A phenylalanine sits in a loop near the start of our target, a MaoC family dehydratase, and offers its ring to a binder. Together with nearby strands and the end of a helix, that loop forms the site for a nanobody. The structures and outcomes we discuss all come from computer prediction, with no laboratory measurement of binding.

Here is the target: MGFELPGVKKQMVIQLMGSSAWGRTNPIHWDYETSVASGLPAPIATGQMSTAYLGEMLVQSFGEAVFKGSKMQCKYISPIFAGDTVTAKGVVRETTPVGGHIRFKVEMWVENQDGKLVTVGSAEITV

And here is the starting nanobody: DVQLQASGGGSVQAGGSLRLSCVASQNIFRKSITGWYRQVPGSQRERVALIADDVVSYAGSVEGRFTISRDNAKNSIYLQMNNLKPEDSAVYYCRAFDYNNYWGQGTQVTVSS

Folding the sequences together gives this model.
Amino acid sequence: MGFELPGVKKQMVIQLMGSSAWGRTNPIHWDYETSVASGLPAPIATGQMSTAYLGEMLVQSFGEAVFKGSKMQCKYISPIFAGDTVTAKGVVRETTPVGGHIRFKVEMWVENQDGKLVTVGSAEITV
Amino acid sequence: DVQLQASGGGSVQAGGSLRLSCVASQNIFRKSITGWYRQVPGSQRERVALIADDVVSYAGSVEGRFTISRDNAKNSIYLQMNNLKPEDSAVYYCRAFDYNNYWGQGTQVTVSS
């Protein structure tokens, strides 16, 4: 059964993209000139930002159970650029009884404003 | 646009029972993850009981005392609460989510010693 989760939508602005420790030390995350010289059309978000939005989506649905032994896997398949609008989405693909709890298996991804997949992943959460 | 209406709260003595009801304005409980949460002031909402498909889950503190049920014909879910304890006092919220996240307005349960 496929239960769709409420999504998380974010507008990517340069100020947010350079805010992590990794983003501030690598100018491809905040400097247009450096990014273009590296063959990119604009600064790109760190992978941590994409994973954080997926985590936010999971917490909105499953609460603190996400932090109690859940598993997440993500693959970054396309860059996220300054000016993009991204949406984290997920579908519960499996529900399994586990000793009075429900183990949810979630297929999840991040799309940009054009519907292009930029991050794909999966999670297991026991609630 | 879906509306959830929770009811059935009240005051009872420890050891007593209450039955909570949550009515949806549309038929959504069959095709969503649904259940009950509770919140004490100053704390986060915590899961009490969930239904997904035919699988149910309870918080350990209520297992064996509370029973969640669903009546799709009446667009309703219920929480039967037996052997209530003062620790069960909280505002109880029903919830349904699929593509969207819907919360009821809450109903107060107060259990006195």
């Amino acid at each position: 059964m496929g239960f769709e989760l409420p999504g998380v939508k974010k507008q990517m602005v340069i100020q947010l993209m350079g805010s992590s420790a990794w983003g501030r030390t690598n100018p491809i995350h905040w400097d247009y000139e450096t990014s273009v010289a590296s063959g990119l059309p604009a600064p790109i978000a760190t992978g941590q930002m994409s994973t954080a939005y997926l985590g936010e989506m999971l917490v909105q649905s499953f609460g603190e159970a996400v932090f109690k032994g859940s598993k997440m896997q993500c693959k970054y398949i396309s860059p996220i650029f300054a000016g993009d609008t991204v949406t984290a989405k997920g579908v519960v693909r499996e529900t399994t009884p586990v000793g009075g709890h429900i183990r949810f298996k979630v297929e999840m991804w991040v799309e940009n404003q054009d519907g292009k997949l930029v991050t794909v992943g999966s999670a297991e959460i026991t609630v | 646009d879906v509306q959830l209406q929770a009811s059935g709260g009240g005051s009872v003595q420890a050891g007593g029972s209450l039955r909570l009801s949550c009515v949806a304005s549309q038929n959504i409980f069959r095709k969503s993850i649904t259940g009950w949460y509770r919140q004490v002031p100053g704390s986060q909402r915590e899961r009490v009981a969930l239904i997904a498909d035919d699988v149910v889950s309870y918080a350990g503190s209520v297992e064996g005392r509370f029973t969640i049920s669903r009546d799709n014909a009446k667009n309703s879910i219920y929480l039967q609460m037996n052997n209530l304890k003062p620790e069960d006092s909280a505002v109880y919220y029903c919830r349904a989510f699929d593509y969207n996240n819907y919360w009821g307005q809450g109903t107060q349960v107060t259990v006195s010693s």

We number each chain sequentially, without an antibody scheme. At the outset, the nanobody's I33, in CDR1, lies against that phenylalanine, target F3, and against F104. CDR2 covers target P97, I102, F104 and V127, while CDR3 meets target residues E4 to P6, Q60 and S61.

We begin with I33M/S57R/Y99S/N101I, which is less likely to bind than the start, by the model. No reliable pose emerges, so we reason from what is replaced. Binder S57 hydrogen-bonds to the target backbone at G100 and V127, where arginine may be too long, but any of these substitutions could be responsible.

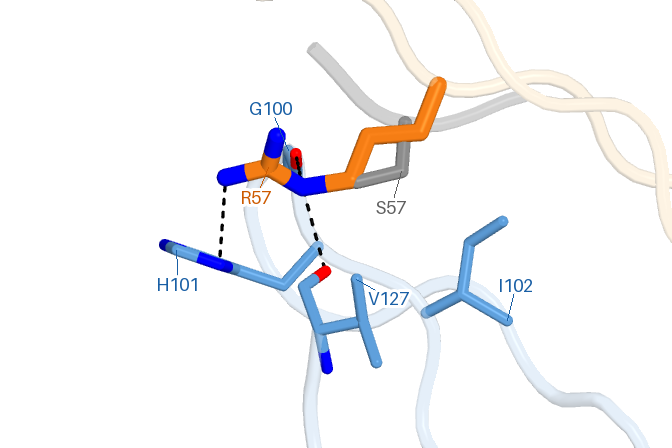
S57R beside target G100, H101, I102 and V127, with the old side chain gray, the new one orange and target residues blue. These views use one predicted model apiece and draw its polar contacts as dashes; the text counts only contacts that most of the models share.

Next, I33N/L50H/R95H/Y99E also lowers the predicted chance of binding. The model cannot place it with confidence. Polar groups replace the binder's hydrophobic I33 and L50, and histidine may fall short of the target backbone that R95 reaches at Q60 and S61. We cannot separate these effects.

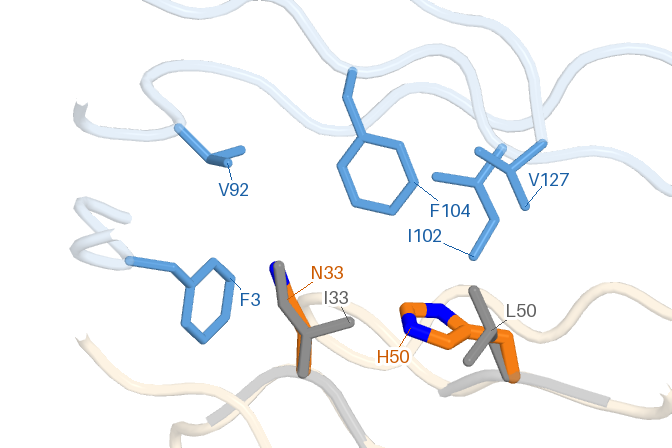
I33N/L50H laid onto the earlier pose, near target F3, F104 and V127.

Round three tries V55L in CDR2, and the model finds binding far more likely. Valine touches target P97 and I102; leucine keeps both and extends to T95 and T96. The longer hydrophobic side chain appears to fill this patch better. Binder L50 also gains target F104, while S57 loses its packing against H101. This becomes the best design so far.

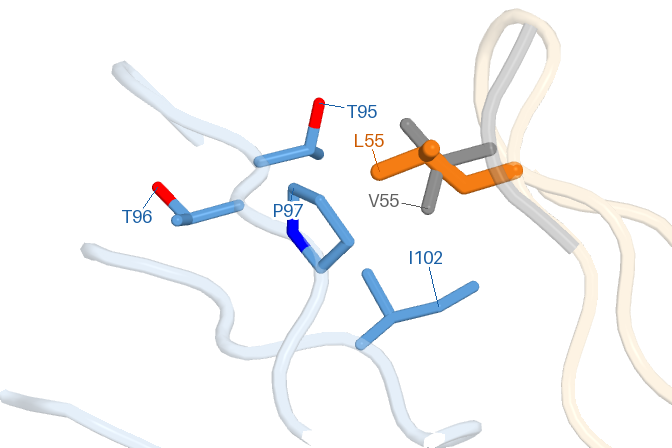
V55L among target T95, T96, P97 and I102.

With L50T/D53Y/Y58N/N100S added, binding is much less likely by the model, which offers no dependable pose. Binder L50 has been resting on target F104 and V127, and D53 hydrogen-bonding to T95. Shortening the first or enlarging the second could disrupt that fit, though neither is tested alone here.

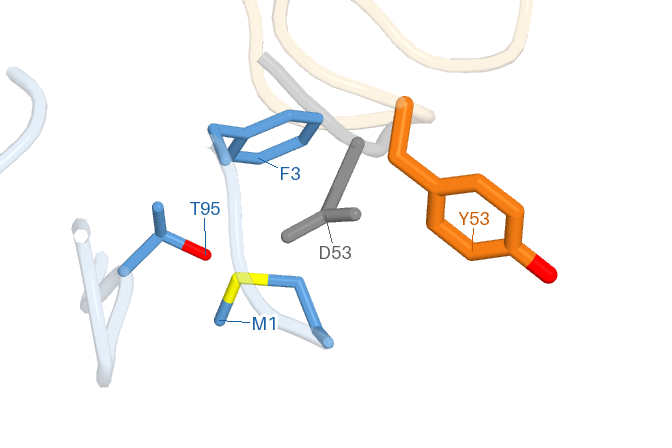
D53Y laid onto the earlier pose, near target M1, F3 and T95.

Then comes R30G/S32M/D98N/Y99T, which the model rates more likely to bind. In CDR1, position 30 has no lasting contact, and 32 only grazes target F3, before and after. In CDR3, position 98 stays at the fringe of target E4, L5 and P6. T99 still lies against E4 but lacks the tyrosine's backbone hydrogen bond, and binder N101 loses its packing on P6. These contacts do not explain the gain. We carry all four substitutions forward.

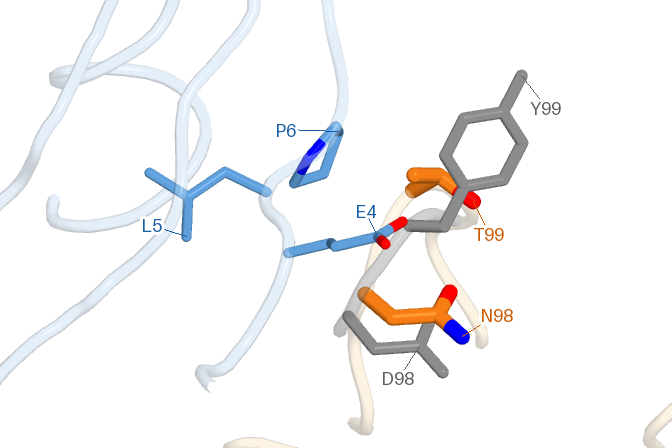
Y99T/D98N alongside target E4, L5 and P6.

N98L, in round six, makes predicted binding far less likely. Where asparagine skims the target loop, leucine settles against target F3, L5 and F62, with a backbone hydrogen bond to S61. But the whole pose shifts: binder I33 and D53 leave F3, and R47 trades target V127 for H101. The leucine seems to win its contacts at its neighbours' expense.

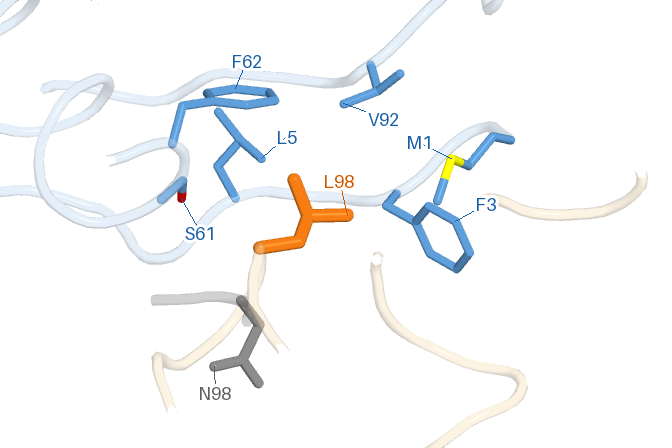
N98L near target F3, L5, S61 and F62, with the old binder laid onto the new pose.

For L50K, the model's chance of binding falls sharply, and no credible pose remains. This CDR2 leucine lies against the ring of target F104. Lysine would bring a charge into hydrophobic surroundings, where shedding its water is probably costly.

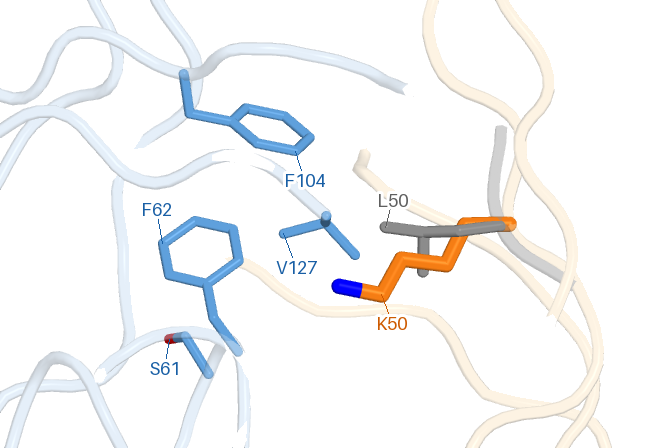
L50K laid onto the earlier pose, near target S61, F62, F104 and V127.

Round eight combines M32S/V56T/S57A/N98W and is much less likely to bind, by the model. Its placement is uncertain. Alanine removes the hydroxyl that binder S57 offers to the backbone of target V127, and tryptophan adds bulk at position 98. Both are suspects, as are the substitutions at the lightly touching positions 32 and 56.

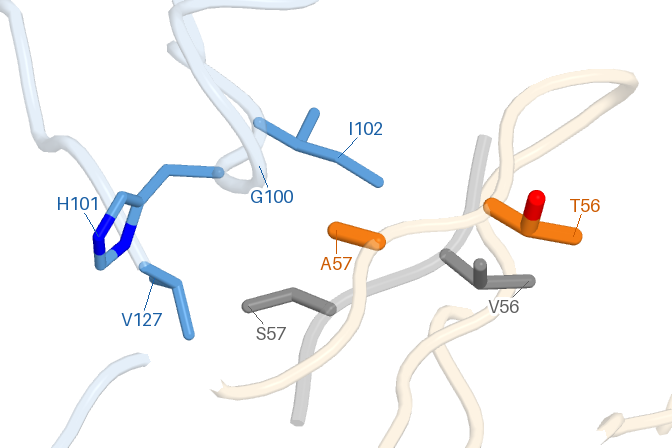
S57A/V56T next to target G100, H101, I102 and V127.

Now L55V restores the original valine, and binding becomes far less likely in the prediction. The leucine's fit across target T95, T96, P97 and I102 gives way to no convincing pose at all. Read alongside round three, this suggests that leucine's reach matters.

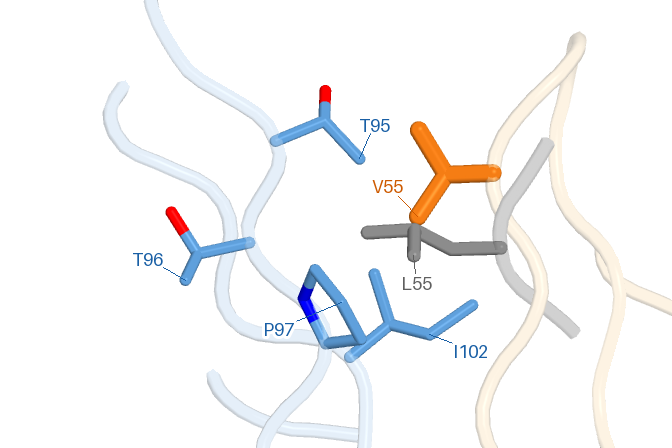
L55V with target T95, T96, P97 and I102.

T34S, in CDR1, yields a design the model considers more likely to bind. Neither threonine nor serine keeps a contact with the target. Elsewhere, binder A52 gains target F3, and S57 forms a hydrogen bond to H101. Removing a methyl group may let the neighbouring residues settle differently, an indirect effect that we can only infer. This is now the best design so far.

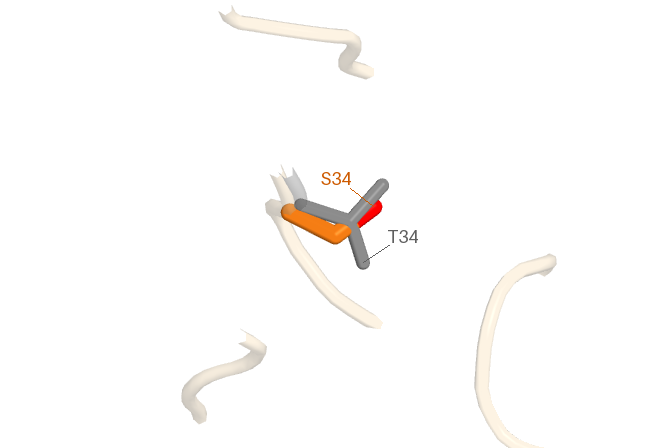
T34S, with no target residue close enough to be drawn.

In round eleven, R95S leaves the nanobody much less likely to bind, according to the model, and without a trustworthy pose. This CDR3 arginine hydrogen-bonds to the target backbone at Q60 and S61. Carbonyls at the end of a helix suit a positive hydrogen-bond donor, and serine is presumably too short to reach them.

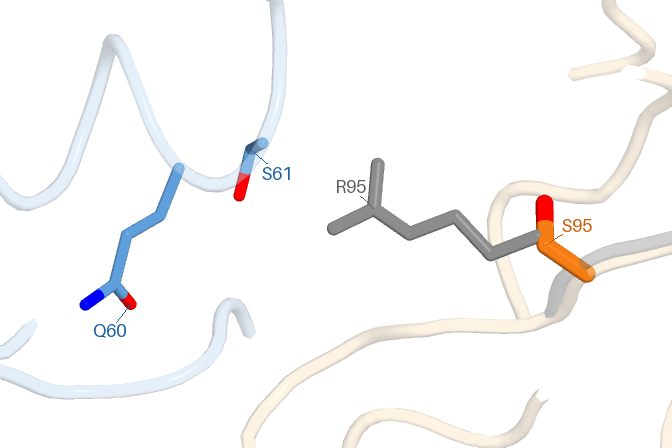
R95S laid onto the earlier pose, facing target Q60 and S61.

What about L55I? By the model, it is far less likely to bind. Isoleucine keeps target T95 and P97 but loses T96 and I102. The pose shifts, pulling binder I33 off target F3, L50 off F104 and R47 off V127. Isoleucine matches leucine in size but, like valine, branches close to the backbone, so shape appears to count here.

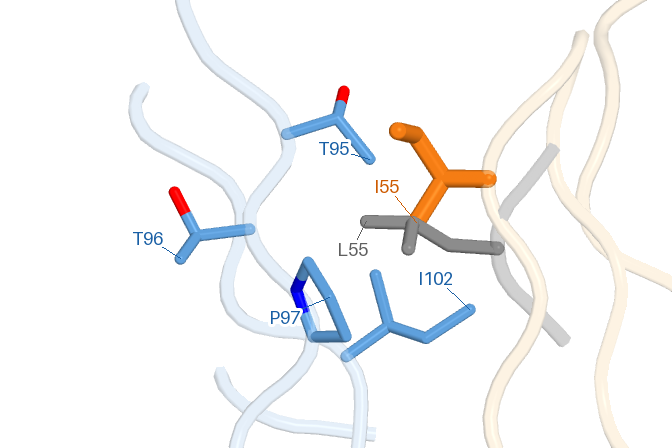
L55I against target T95, T96, P97 and I102.

D53R, also in CDR2, brings a large drop in the modelled likelihood of binding. Both side chains touch target F3, but arginine exchanges the aspartate's hydrogen bond to T95 for one to the backbone of M1. Binder L50 also loses target F104, and S57 its bond to H101. A link to the chain's probably mobile tip may be a poor replacement for a link to a strand.

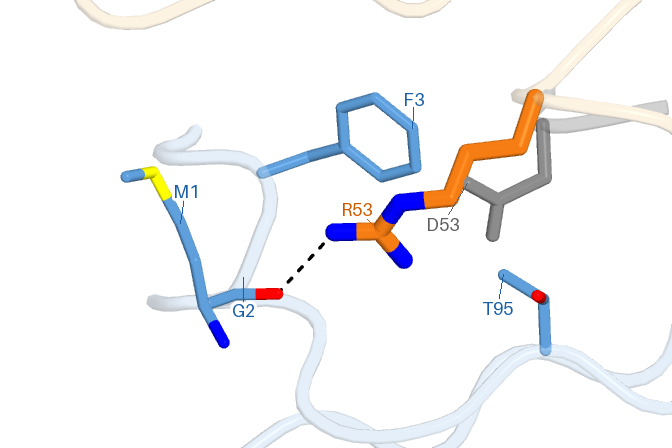
D53R near target M1, G2, F3 and T95.

The model judges F97H, in CDR3, much less likely to bind as well. Phenylalanine covers target L5, P6 and S61. Histidine keeps P6 and S61, even hydrogen-bonding to the serine, but lets go of L5, while binder S57 again loses its bond to H101. The larger, nonpolar ring seems worth more than the added polar contact.

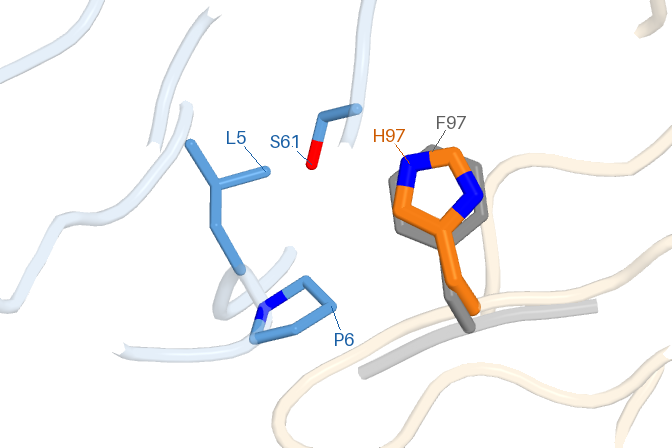
F97H beside target L5, P6 and S61.

A52L comes next, and its predicted chance of binding is far lower. This CDR2 alanine sits against target F3 and F104; leucine touches both and adds T95. Binder Y37 and T99 gain hydrogen bonds too. Yet I33 loses target F3 and F62, and L50 loses F104, suggesting that the extra bulk pushes its hydrophobic neighbours away.

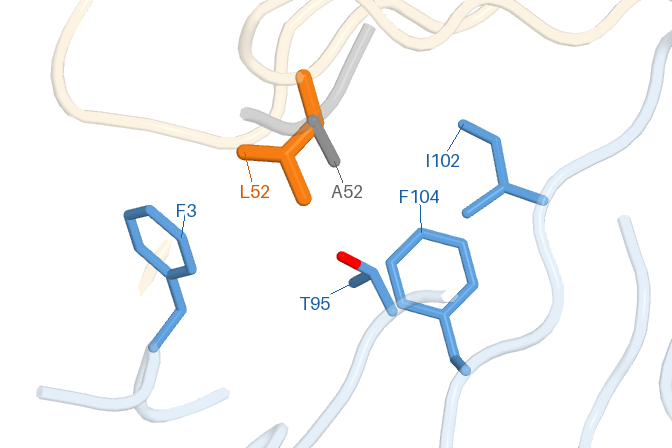
A52L among target F3, T95, I102 and F104.

With A52Y, binding is again far less likely by the model, and no pose is well supported. A ring might seem a natural partner for target F3 and F104, but this result and the leucine both suggest there is little room beyond alanine's methyl group.

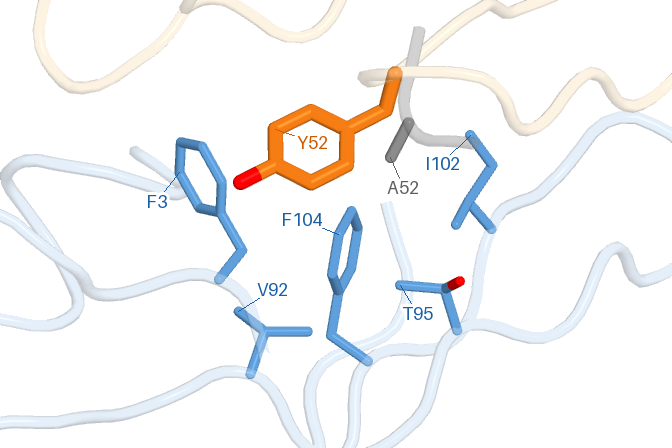
A52Y near target F3, V92, T95, I102 and F104.

The best design overall is therefore the one from round ten, carrying R30G/S32M/T34S/V55L/D98N/Y99T. By the model, it is far more likely to bind than the start, and its interface is predicted with confidence.

Here is its sequence: DVQLQASGGGSVQAGGSLRLSCVASQNIFGKMISGWYRQVPGSQRERVALIADDLVSYAGSVEGRFTISRDNAKNSIYLQMNNLKPEDSAVYYCRAFNTNNYWGQGTQVTVSS

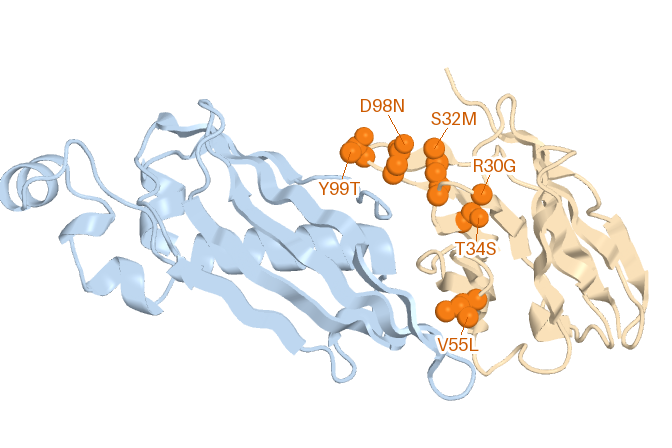
The final complex, with the target pale blue, the binder pale orange and side chains that differ from the start as orange spheres.

So what does this target want? The predictions favor a snug hydrophobic centre, with binder I33, L50 and a small A52 against the cluster of target F3, F62 and F104, although I33 is never varied alone. They favor leucine at 55, spanning target T95 to P97 and I102, and phenylalanine at 97, covering L5 and P6. Around these, they favor polar anchors: a long R95 reaching the target backbone at Q60 and S61, a short D53 bonding to T95 and, less directly tested, S57 bonding to H101 and V127. Serine at 34 appears to help from outside the interface.

They argue against positive charge at binder positions 50 and 53, bulk at 52, valine or isoleucine at 55, and a large hydrophobic residue at 98. In these predictions, a new contact is a poor bargain when it displaces the hydrophobic fit already there.